The target is a Ricin B-like lectin from Hexamita inflata.

Target sequence: MFRIIHTKSGLCLKPLSHDLNSKFALFEVTGSDDELYSTNDTHFIHERSKLVVSVNKMKELELHGFKKYNPKQKWTVEGDYIVNSFFDENIQENMVVCANGGNEQEKFRIQQC

Starting minibinder: SPAASRRARLRAKFLRAYRRYQRQGGNNAAPLQLLLALLELAENEDDFDDDDFDEEELVRFFRRNRRFRQRQQ

This is the structural model for those sequences.
Amino acid sequence: MFRIIHTKSGLCLKPLSHDLNSKFALFEVTGSDDELYSTNDTHFIHERSKLVVSVNKMKELELHGFKKYNPKQKWTVEGDYIVNSFFDENIQENMVVCANGGNEQEKFRIQQC
Amino acid sequence: SPAASRRARLRAKFLRAYRRYQRQGGNNAAPLQLLLALLELAENEDDFDDDDFDEEELVRFFRRNRRFRQRQQ
Repeated sequence: MFRIIHTKSGLCLKPLSHDLNSKFALFEVTGSDDELYSTNDTHFIHERSKLVVSVNKMKELELHGFKKYNPKQKWTVEGDYIVNSFFDENIQENMVVCANGGNEQEKFRIQQC
Repeated sequence: SPAASRRARLRAKFLRAYRRYQRQGGNNAAPLQLLLALLELAENEDDFDDDDFDEEELVRFFRRNRRFRQRQQ
């Protein structure tokens, strides 16, 4: 299991609630289990809710139900960037995906627990 | 069945988006073939929802998918 850490701030990616279509934000690490994720190689599974990190039509990060073949829920870690397989865009500090700009604010890392 | 109708609507949407991509000068069918194969493999009617994709997003997907651009040579 792991946290997803915004490198510049040290804050962790966490859903605002444990429900479908919950948005995400960055929070201080507290050790709570709603900060924890697992992976099946392509999806980030939020452990508390068992929902997955996905992206809506506005390119905002959202919790969605697991869909094995839906590329909007598939992610690749490419160096310091977490890239959505459908949009070919990486997670930004404001909780959307956008074309890679190479900025420090776009950098995320996987923190194993 | 409702699931068969959903698949037919998604297939039609994928094909319409591909035709739009072709009209914009695109000629790479591999991303379309992938989406159609994934749709065929979907065992759960919720694996692909009609609301998960719109035509403009699909056109961008056909244009931008790095995995398939190498095959245009």

All structures and binding outcomes here are computed predictions, not experimental measurements.

## Step 1

Problem: What follows from changing binder phenylalanine 48 to glutamate and arginine 66 to asparagine? In the binder's loops, Phe48 rests against target Tyr69, and Arg66 forms salt bridges with target Glu78 and Asp88.

Solution: The variant ranks far worse than the start, which remains the current lead. No reliable binding arrangement emerges, perhaps because an aromatic contact and charge pairing disappear together.

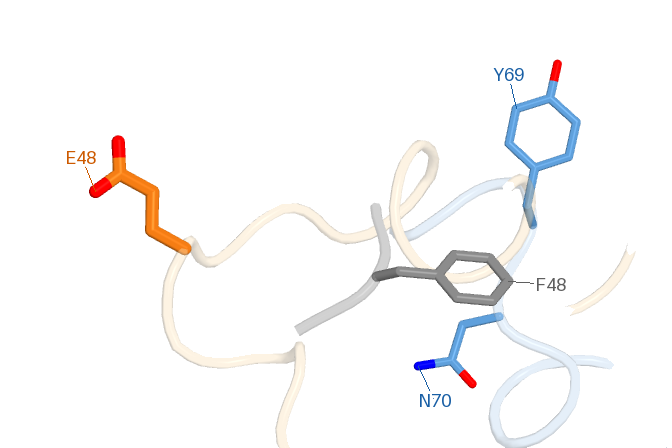
Phenylalanine 48 to glutamate, overlaid on the earlier pose, with the old side chain gray, the new one orange, and target Tyr69 and Asn70 blue. Each close-up shows one of several predicted models, with close polar atoms joined by dashes; the text counts only contacts that most of the models share.

## Step 2

Problem: Binder loop residues Asp47 and Asp49 touch target Tyr69 and graze Lys67, respectively. Glu57, in helix 3, pairs with target Lys72 and contacts Phe86. What if we change aspartate 47 to glutamate, aspartate 49 to asparagine and glutamate 57 to tyrosine?

Solution: The predicted effect is strongly negative, and the binder's placement becomes uncertain. Trading a salt bridge for a bulky ring may contribute.

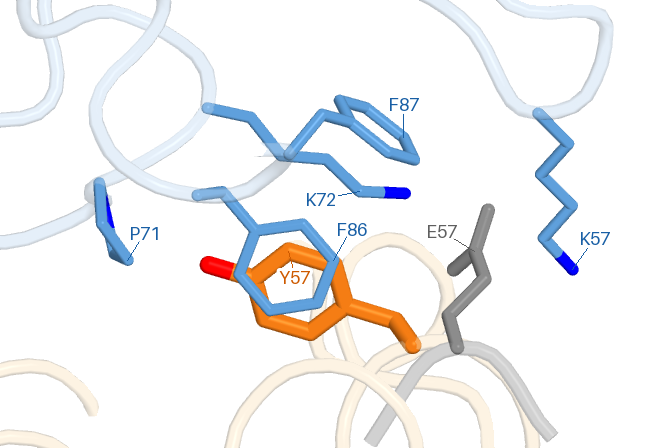
Glutamate 57 to tyrosine, overlaid on the earlier pose near target Lys72, Phe86 and Phe87.

## Step 3

Problem: Binder Leu41, in helix 2, contacts target Tyr69, while loop residue Phe68 has no steady partner. How does changing leucine 41 to methionine and phenylalanine 68 to arginine fare?

Solution: This design outperforms the start in silico and becomes the current lead. Met41 reaches target Tyr69 and Asn70, while Arg68 brushes Ser85. The binder shifts: its Ala37 and Glu40 replace Leu38, Asp47 and Phe48 against target Tyr69, and Leu38 moves to target Pro71. Flexible methionine may permit this fit, though neither change is tested alone.

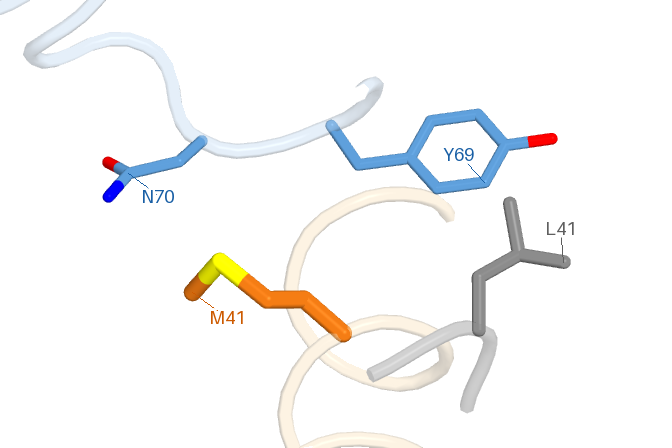
Leucine 41 to methionine beside target Tyr69 and Asn70, with the old binder overlaid on the new pose.

## Step 4

Problem: In helix 2, Leu38 touches target Pro71, and Met41 touches target Tyr69 and Asn70. What comes of changing leucine 38 to tyrosine and methionine 41 to valine?

Solution: The pair is expected to hurt badly, and no dependable complex is predicted. Tyrosine may crowd the proline, while valine probably lacks methionine's reach.

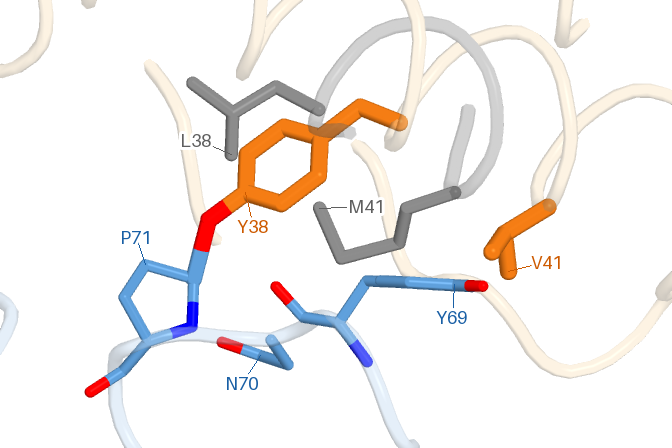
Leucine 38 to tyrosine and methionine 41 to valine, with target Tyr69, Asn70 and Pro71.

## Step 5

Problem: Suppose we change leucine 58 to glutamate and arginine 68 to glutamate. Leu58, in helix 3, lies against target Phe86, and Arg68 only skims target Ser85. How does the design respond?

Solution: It underperforms severely in silico and cannot be placed with confidence. A charge beside the hydrophobic ring of Phe86 is a plausible cause.

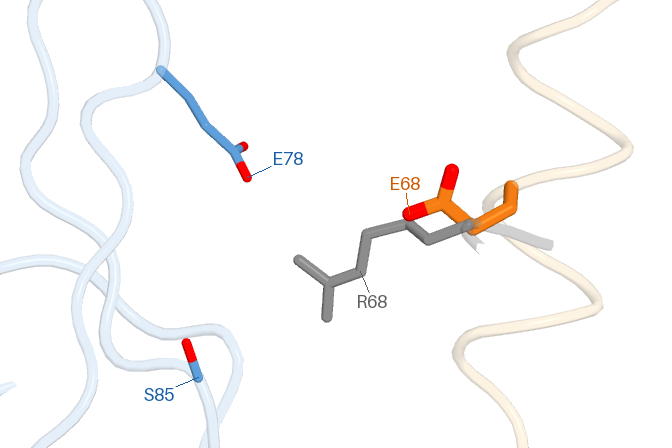
Arginine 68 to glutamate, overlaid on the earlier pose near target Glu78 and Ser85.

## Step 6

Problem: Binder Asp47 now pairs with target Lys67. Loop residue Arg64 hydrogen-bonds to the backbone of target Phe86 and lies against Asp88, forming a salt bridge. What about changing aspartate 47 to lysine and arginine 64 to asparagine?

Solution: This is predicted to be very harmful, leaving no convincing bound position. Both changes remove complementary charges, and Lys47 may repel target Lys67.

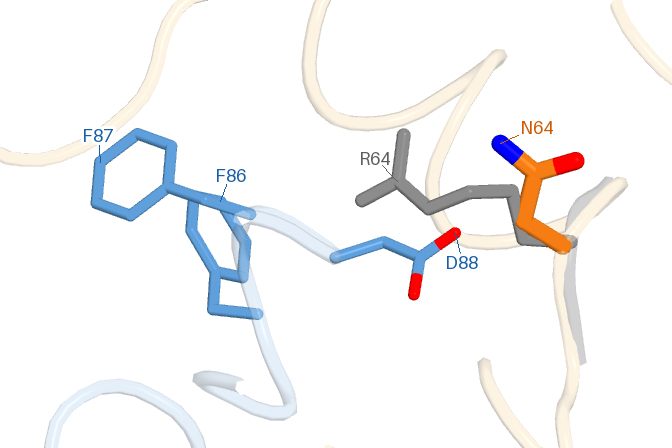
Arginine 64 to asparagine, overlaid on the earlier pose near target Phe86, Phe87 and Asp88.

## Step 7

Problem: Ala37 and Glu40 in helix 2 touch target Tyr69, and loop residue Asp52 makes a backbone hydrogen bond with target Lys72. What happens on changing alanine 37 to threonine, glutamate 40 to aspartate and aspartate 52 to isoleucine?

Solution: The design ranks far worse, with its docking unresolved. Shorter Asp40 may miss the tyrosine, or branched Ile52 may distort the loop.

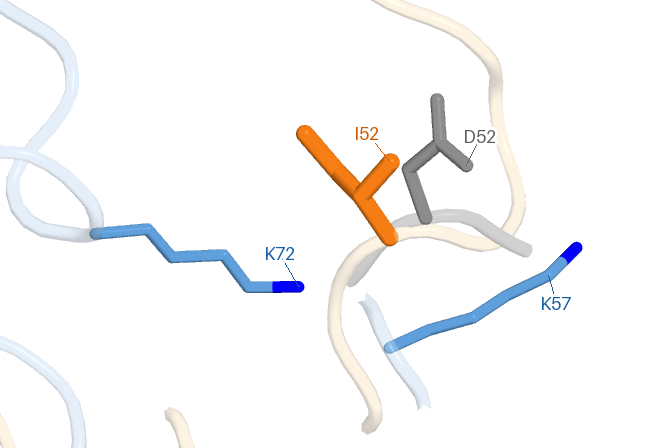
Aspartate 52 to isoleucine, overlaid on the earlier pose near target Lys57 and Lys72.

## Step 8

Problem: Binder Phe61, in helix 3, contacts target Pro71 and Phe86. Binder Pro31 (helix 2) and Gln70 (loop) lack steady partners. What results from changing proline 31 to alanine, phenylalanine 61 to tyrosine and glutamine 70 to arginine?

Solution: The predicted effect is positive, and all three carry forward. Tyr61 keeps both contacts and adds target Ser85, while Ala31 and Arg70 stay unengaged. The hydroxyl's extra reach or a steadier helix without proline could explain the gain.

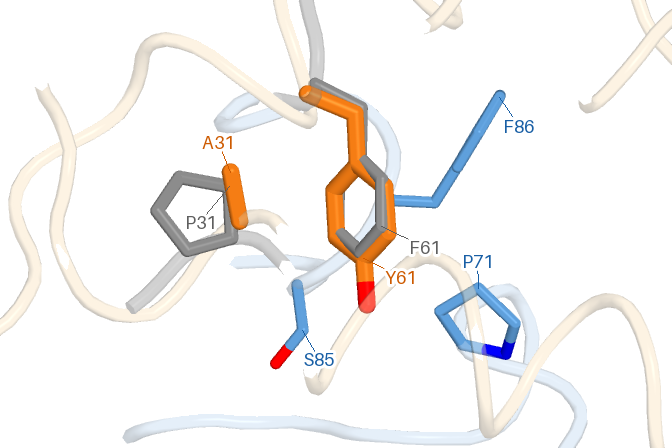
Phenylalanine 61 to tyrosine and proline 31 to alanine, with target Pro71, Ser85 and Phe86.

## Step 9

Problem: Binder Ala37 touches target Tyr69, and Phe48 now sits against target Asn70. How does changing alanine 37 to glutamate and phenylalanine 48 to glutamate turn out?

Solution: The pair is expected to help and joins the current lead. Glu37 keeps Tyr69 and gains a salt bridge with target Lys74, and Glu48 hydrogen-bonds to Asn70. These polar contacts seem to outweigh a lost bridge between binder Glu45 and target Lys67. Glu48 also appears in step 1, so that setback probably reflects the loss of Arg66 or the earlier pose.

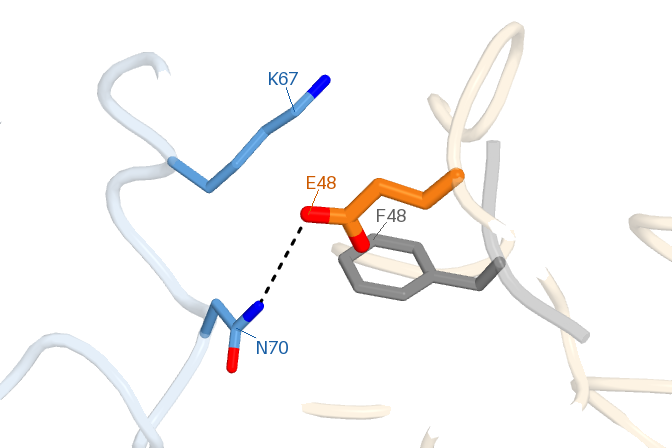
Phenylalanine 48 to glutamate, with target Lys67 and Asn70.

## Step 10

Problem: Binder Met41 spans target Tyr69 and Asn70, while Glu57 now lies against target Phe86 and Phe87. What if we change methionine 41 to asparagine and glutamate 57 to tryptophan?

Solution: In silico, the variant greatly underperforms and finds no trustworthy placement. Asparagine may be too short and polar to cover Tyr69, and tryptophan too large for its site.

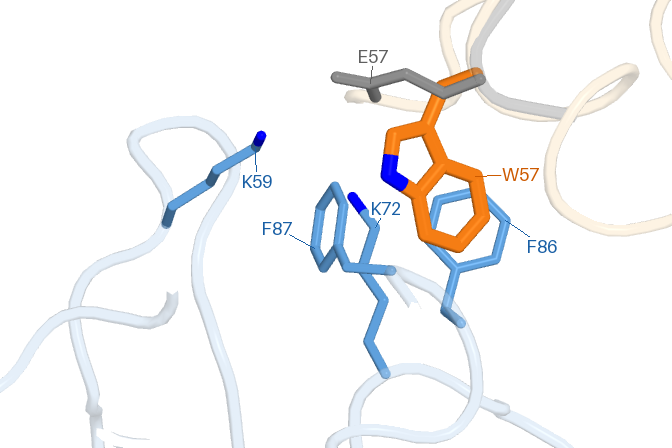
Glutamate 57 to tryptophan, overlaid on the earlier pose near target Phe86 and Phe87.

## Step 11

Problem: Consider methionine 41 to isoleucine, leucine 58 to tryptophan and arginine 64 to isoleucine. Met41 touches target Tyr69 and Asn70, and Leu58 touches target Phe86. Arg64 contacts target Asp88 and hydrogen-bonds to the Ser85 and Phe86 backbone. Where does this variant rank?

Solution: It ranks far worse. Ile41 keeps only Tyr69, Trp58 touches target Pro71 and Phe86, and Ile64 meets target Phe87 and Asp88 without hydrogen bonds. The binder shifts, separating its Leu38 from target Pro71 and its Asp52 and Phe53 from target Lys72. The new hydrophobic contacts apparently cannot repay these losses.

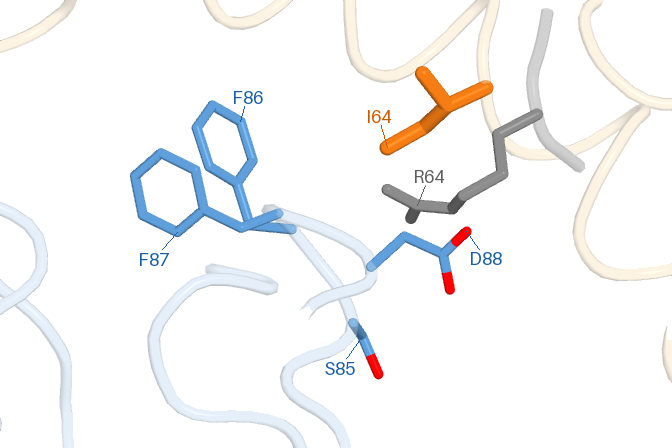
Arginine 64 to isoleucine, with target Ser85, Phe86, Phe87 and Asp88.

## Step 12

Problem: Binder Glu48 hydrogen-bonds to target Asn70, and Glu57 touches target Phe86 and Phe87. What follows from changing glutamate 48 to leucine and glutamate 57 to threonine?

Solution: The result ranks better and becomes the current lead. Leu48 settles against target Lys67, and Thr57 keeps both phenylalanines. Leucine may suit the lysine's hydrocarbon stem, and compact, uncharged threonine the rings, but their contributions cannot be separated.

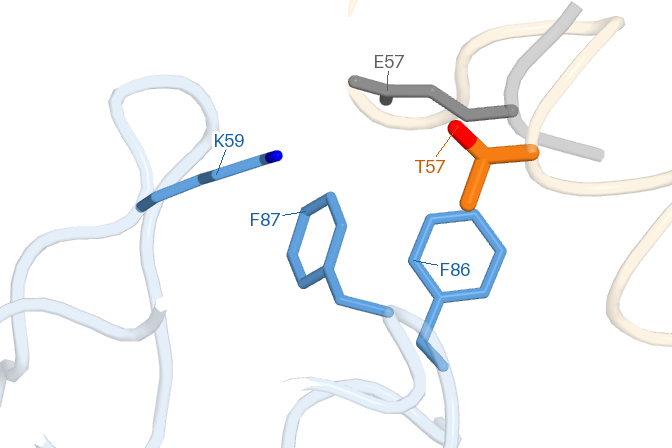
Glutamate 57 to threonine, with target Lys59, Phe86 and Phe87.

## Step 13

Problem: Binder loop residue Phe53 contacts target Pro71, Lys72 and Phe86, and Thr57 contacts target Phe86 and Phe87. What does changing phenylalanine 53 to leucine and threonine 57 to aspartate do?

Solution: It is predicted to be very harmful. Leu53 loses Pro71, although Asp57 keeps both rings and Arg64 gains a hydrogen bond to the target's Phe87 backbone. Thinner packing and a charge beside aromatic rings are likely costs.

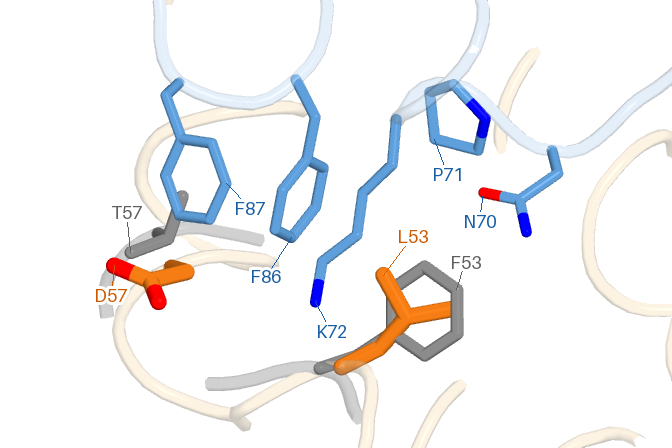
Phenylalanine 53 to leucine and threonine 57 to aspartate, with target Pro71, Lys72, Phe86 and Phe87.

## Step 14

Problem: Binder Glu40 leans on target Tyr69, and Phe53 on target Pro71, Lys72 and Phe86. How about changing glutamate 40 to lysine and phenylalanine 53 to leucine?

Solution: The predicted effect is sharply negative. Lys40 still touches Tyr69, but Leu53 retains only Phe86. The binder moves, and its Glu37, Asp47 and Asp52 lose their contacts with target Tyr69, Lys67 and Lys72, respectively. A second setback with Leu53 suggests that the ring matters, though it is never changed alone.

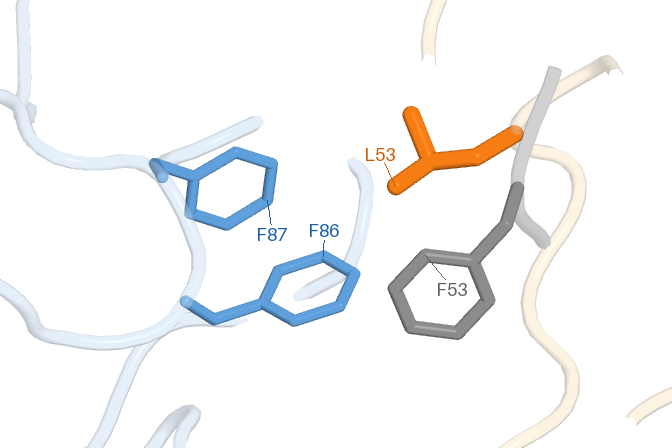
Phenylalanine 53 to leucine near target Phe86 and Phe87, with the old binder overlaid on the new pose.

## Step 15

Problem: Binder Asp47 forms a salt bridge with target Lys67, and Thr57 meets target Phe86 and Phe87. What is the effect of changing aspartate 47 to asparagine and threonine 57 to serine?

Solution: These changes are expected to hurt. Asn47 has no lasting contact and Ser57 loses Phe87, probably for want of a negative charge and a methyl group, respectively.

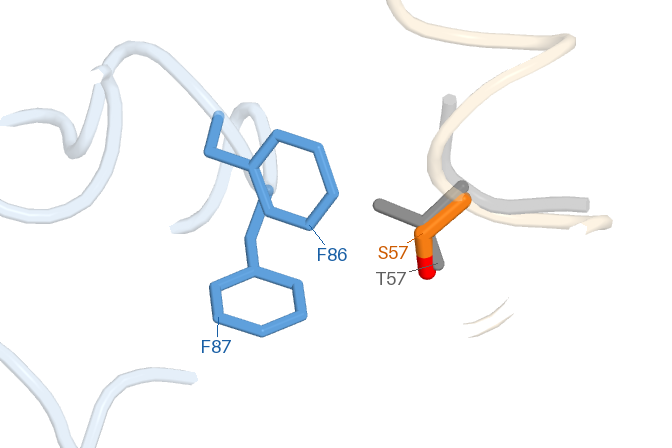
Threonine 57 to serine, with target Phe86 and Phe87.

## Step 16

Problem: Binder Asp52 makes a backbone hydrogen bond with target Lys72. Phe53 touches target Pro71, Lys72 and Phe86, sharing the last with Leu58. What if we change aspartate 52 to glutamate, phenylalanine 53 to methionine and leucine 58 to phenylalanine?

Solution: The variant underperforms by a wide margin in silico, with no clear binding arrangement. Charge and hydrophobic character are preserved, so shape probably matters here.

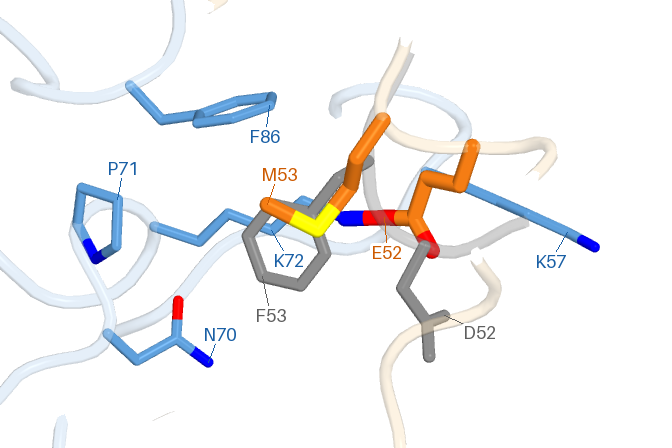
Phenylalanine 53 to methionine and aspartate 52 to glutamate, with target Pro71, Lys72 and Phe86.

## Step 17

Problem: Binder Leu48 rests on target Lys67, and Tyr61 on target Pro71, Ser85 and Phe86. How does changing leucine 48 to arginine and tyrosine 61 to phenylalanine fare?

Solution: The design ranks far worse and cannot be positioned reliably. Arginine may repel Lys67, and removing the hydroxyl may cost the Ser85 contact.

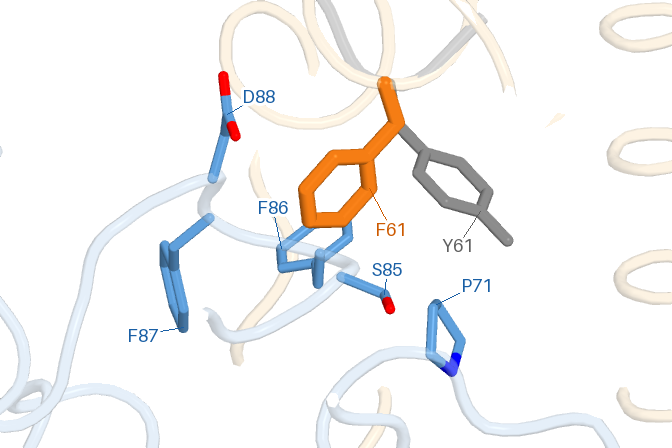
Tyrosine 61 to phenylalanine, overlaid on the earlier pose near target Pro71, Ser85 and Phe86.

## What the predictions favor

The best design comes from step 12 and also carries the changes of steps 3, 8 and 9, with leucine superseding glutamate at position 48. It ranks far better than the start, with a confidently predicted interface.

Final sequence: SPAASRRARLRAKFLRAYRRYQRQGGNNAAALQLLLELLEMAENEDDLDDDDFDEETLVRYFRRNRRRRRRQQ

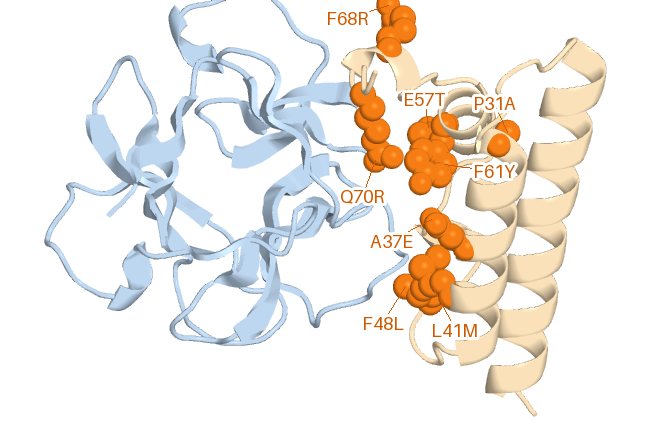
The final complex, with the target pale blue, the binder pale orange and side chains that differ from the start as orange spheres.

The predictions favor close, uncharged packing over target Pro71, Phe86 and Phe87. The binder supplies it through aromatic Phe53 and Tyr61, medium-sized Leu38 and Leu58, and compact Thr57. Flexible Met41 covers target Tyr69 and Asn70, with Glu40 also against the tyrosine.

Complementary charges complete the modelled interface. Binder Glu37 pairs with target Lys74, and Asp47 with target Lys67, which Leu48 also touches. Binder Arg64 and Arg69 pair with target Asp88 and Glu78, respectively, while Asp52 and Arg64 add hydrogen bonds involving backbone atoms.

Because changes always come in groups, advice on any single position is an inference. The predictions disfavor shorter or branched residues at binder position 41, losing the ring at 53, large rings at 57 or 58, a charge at 58, positive residues facing target Lys67, and replacing Asp47, Asp52 or Arg64.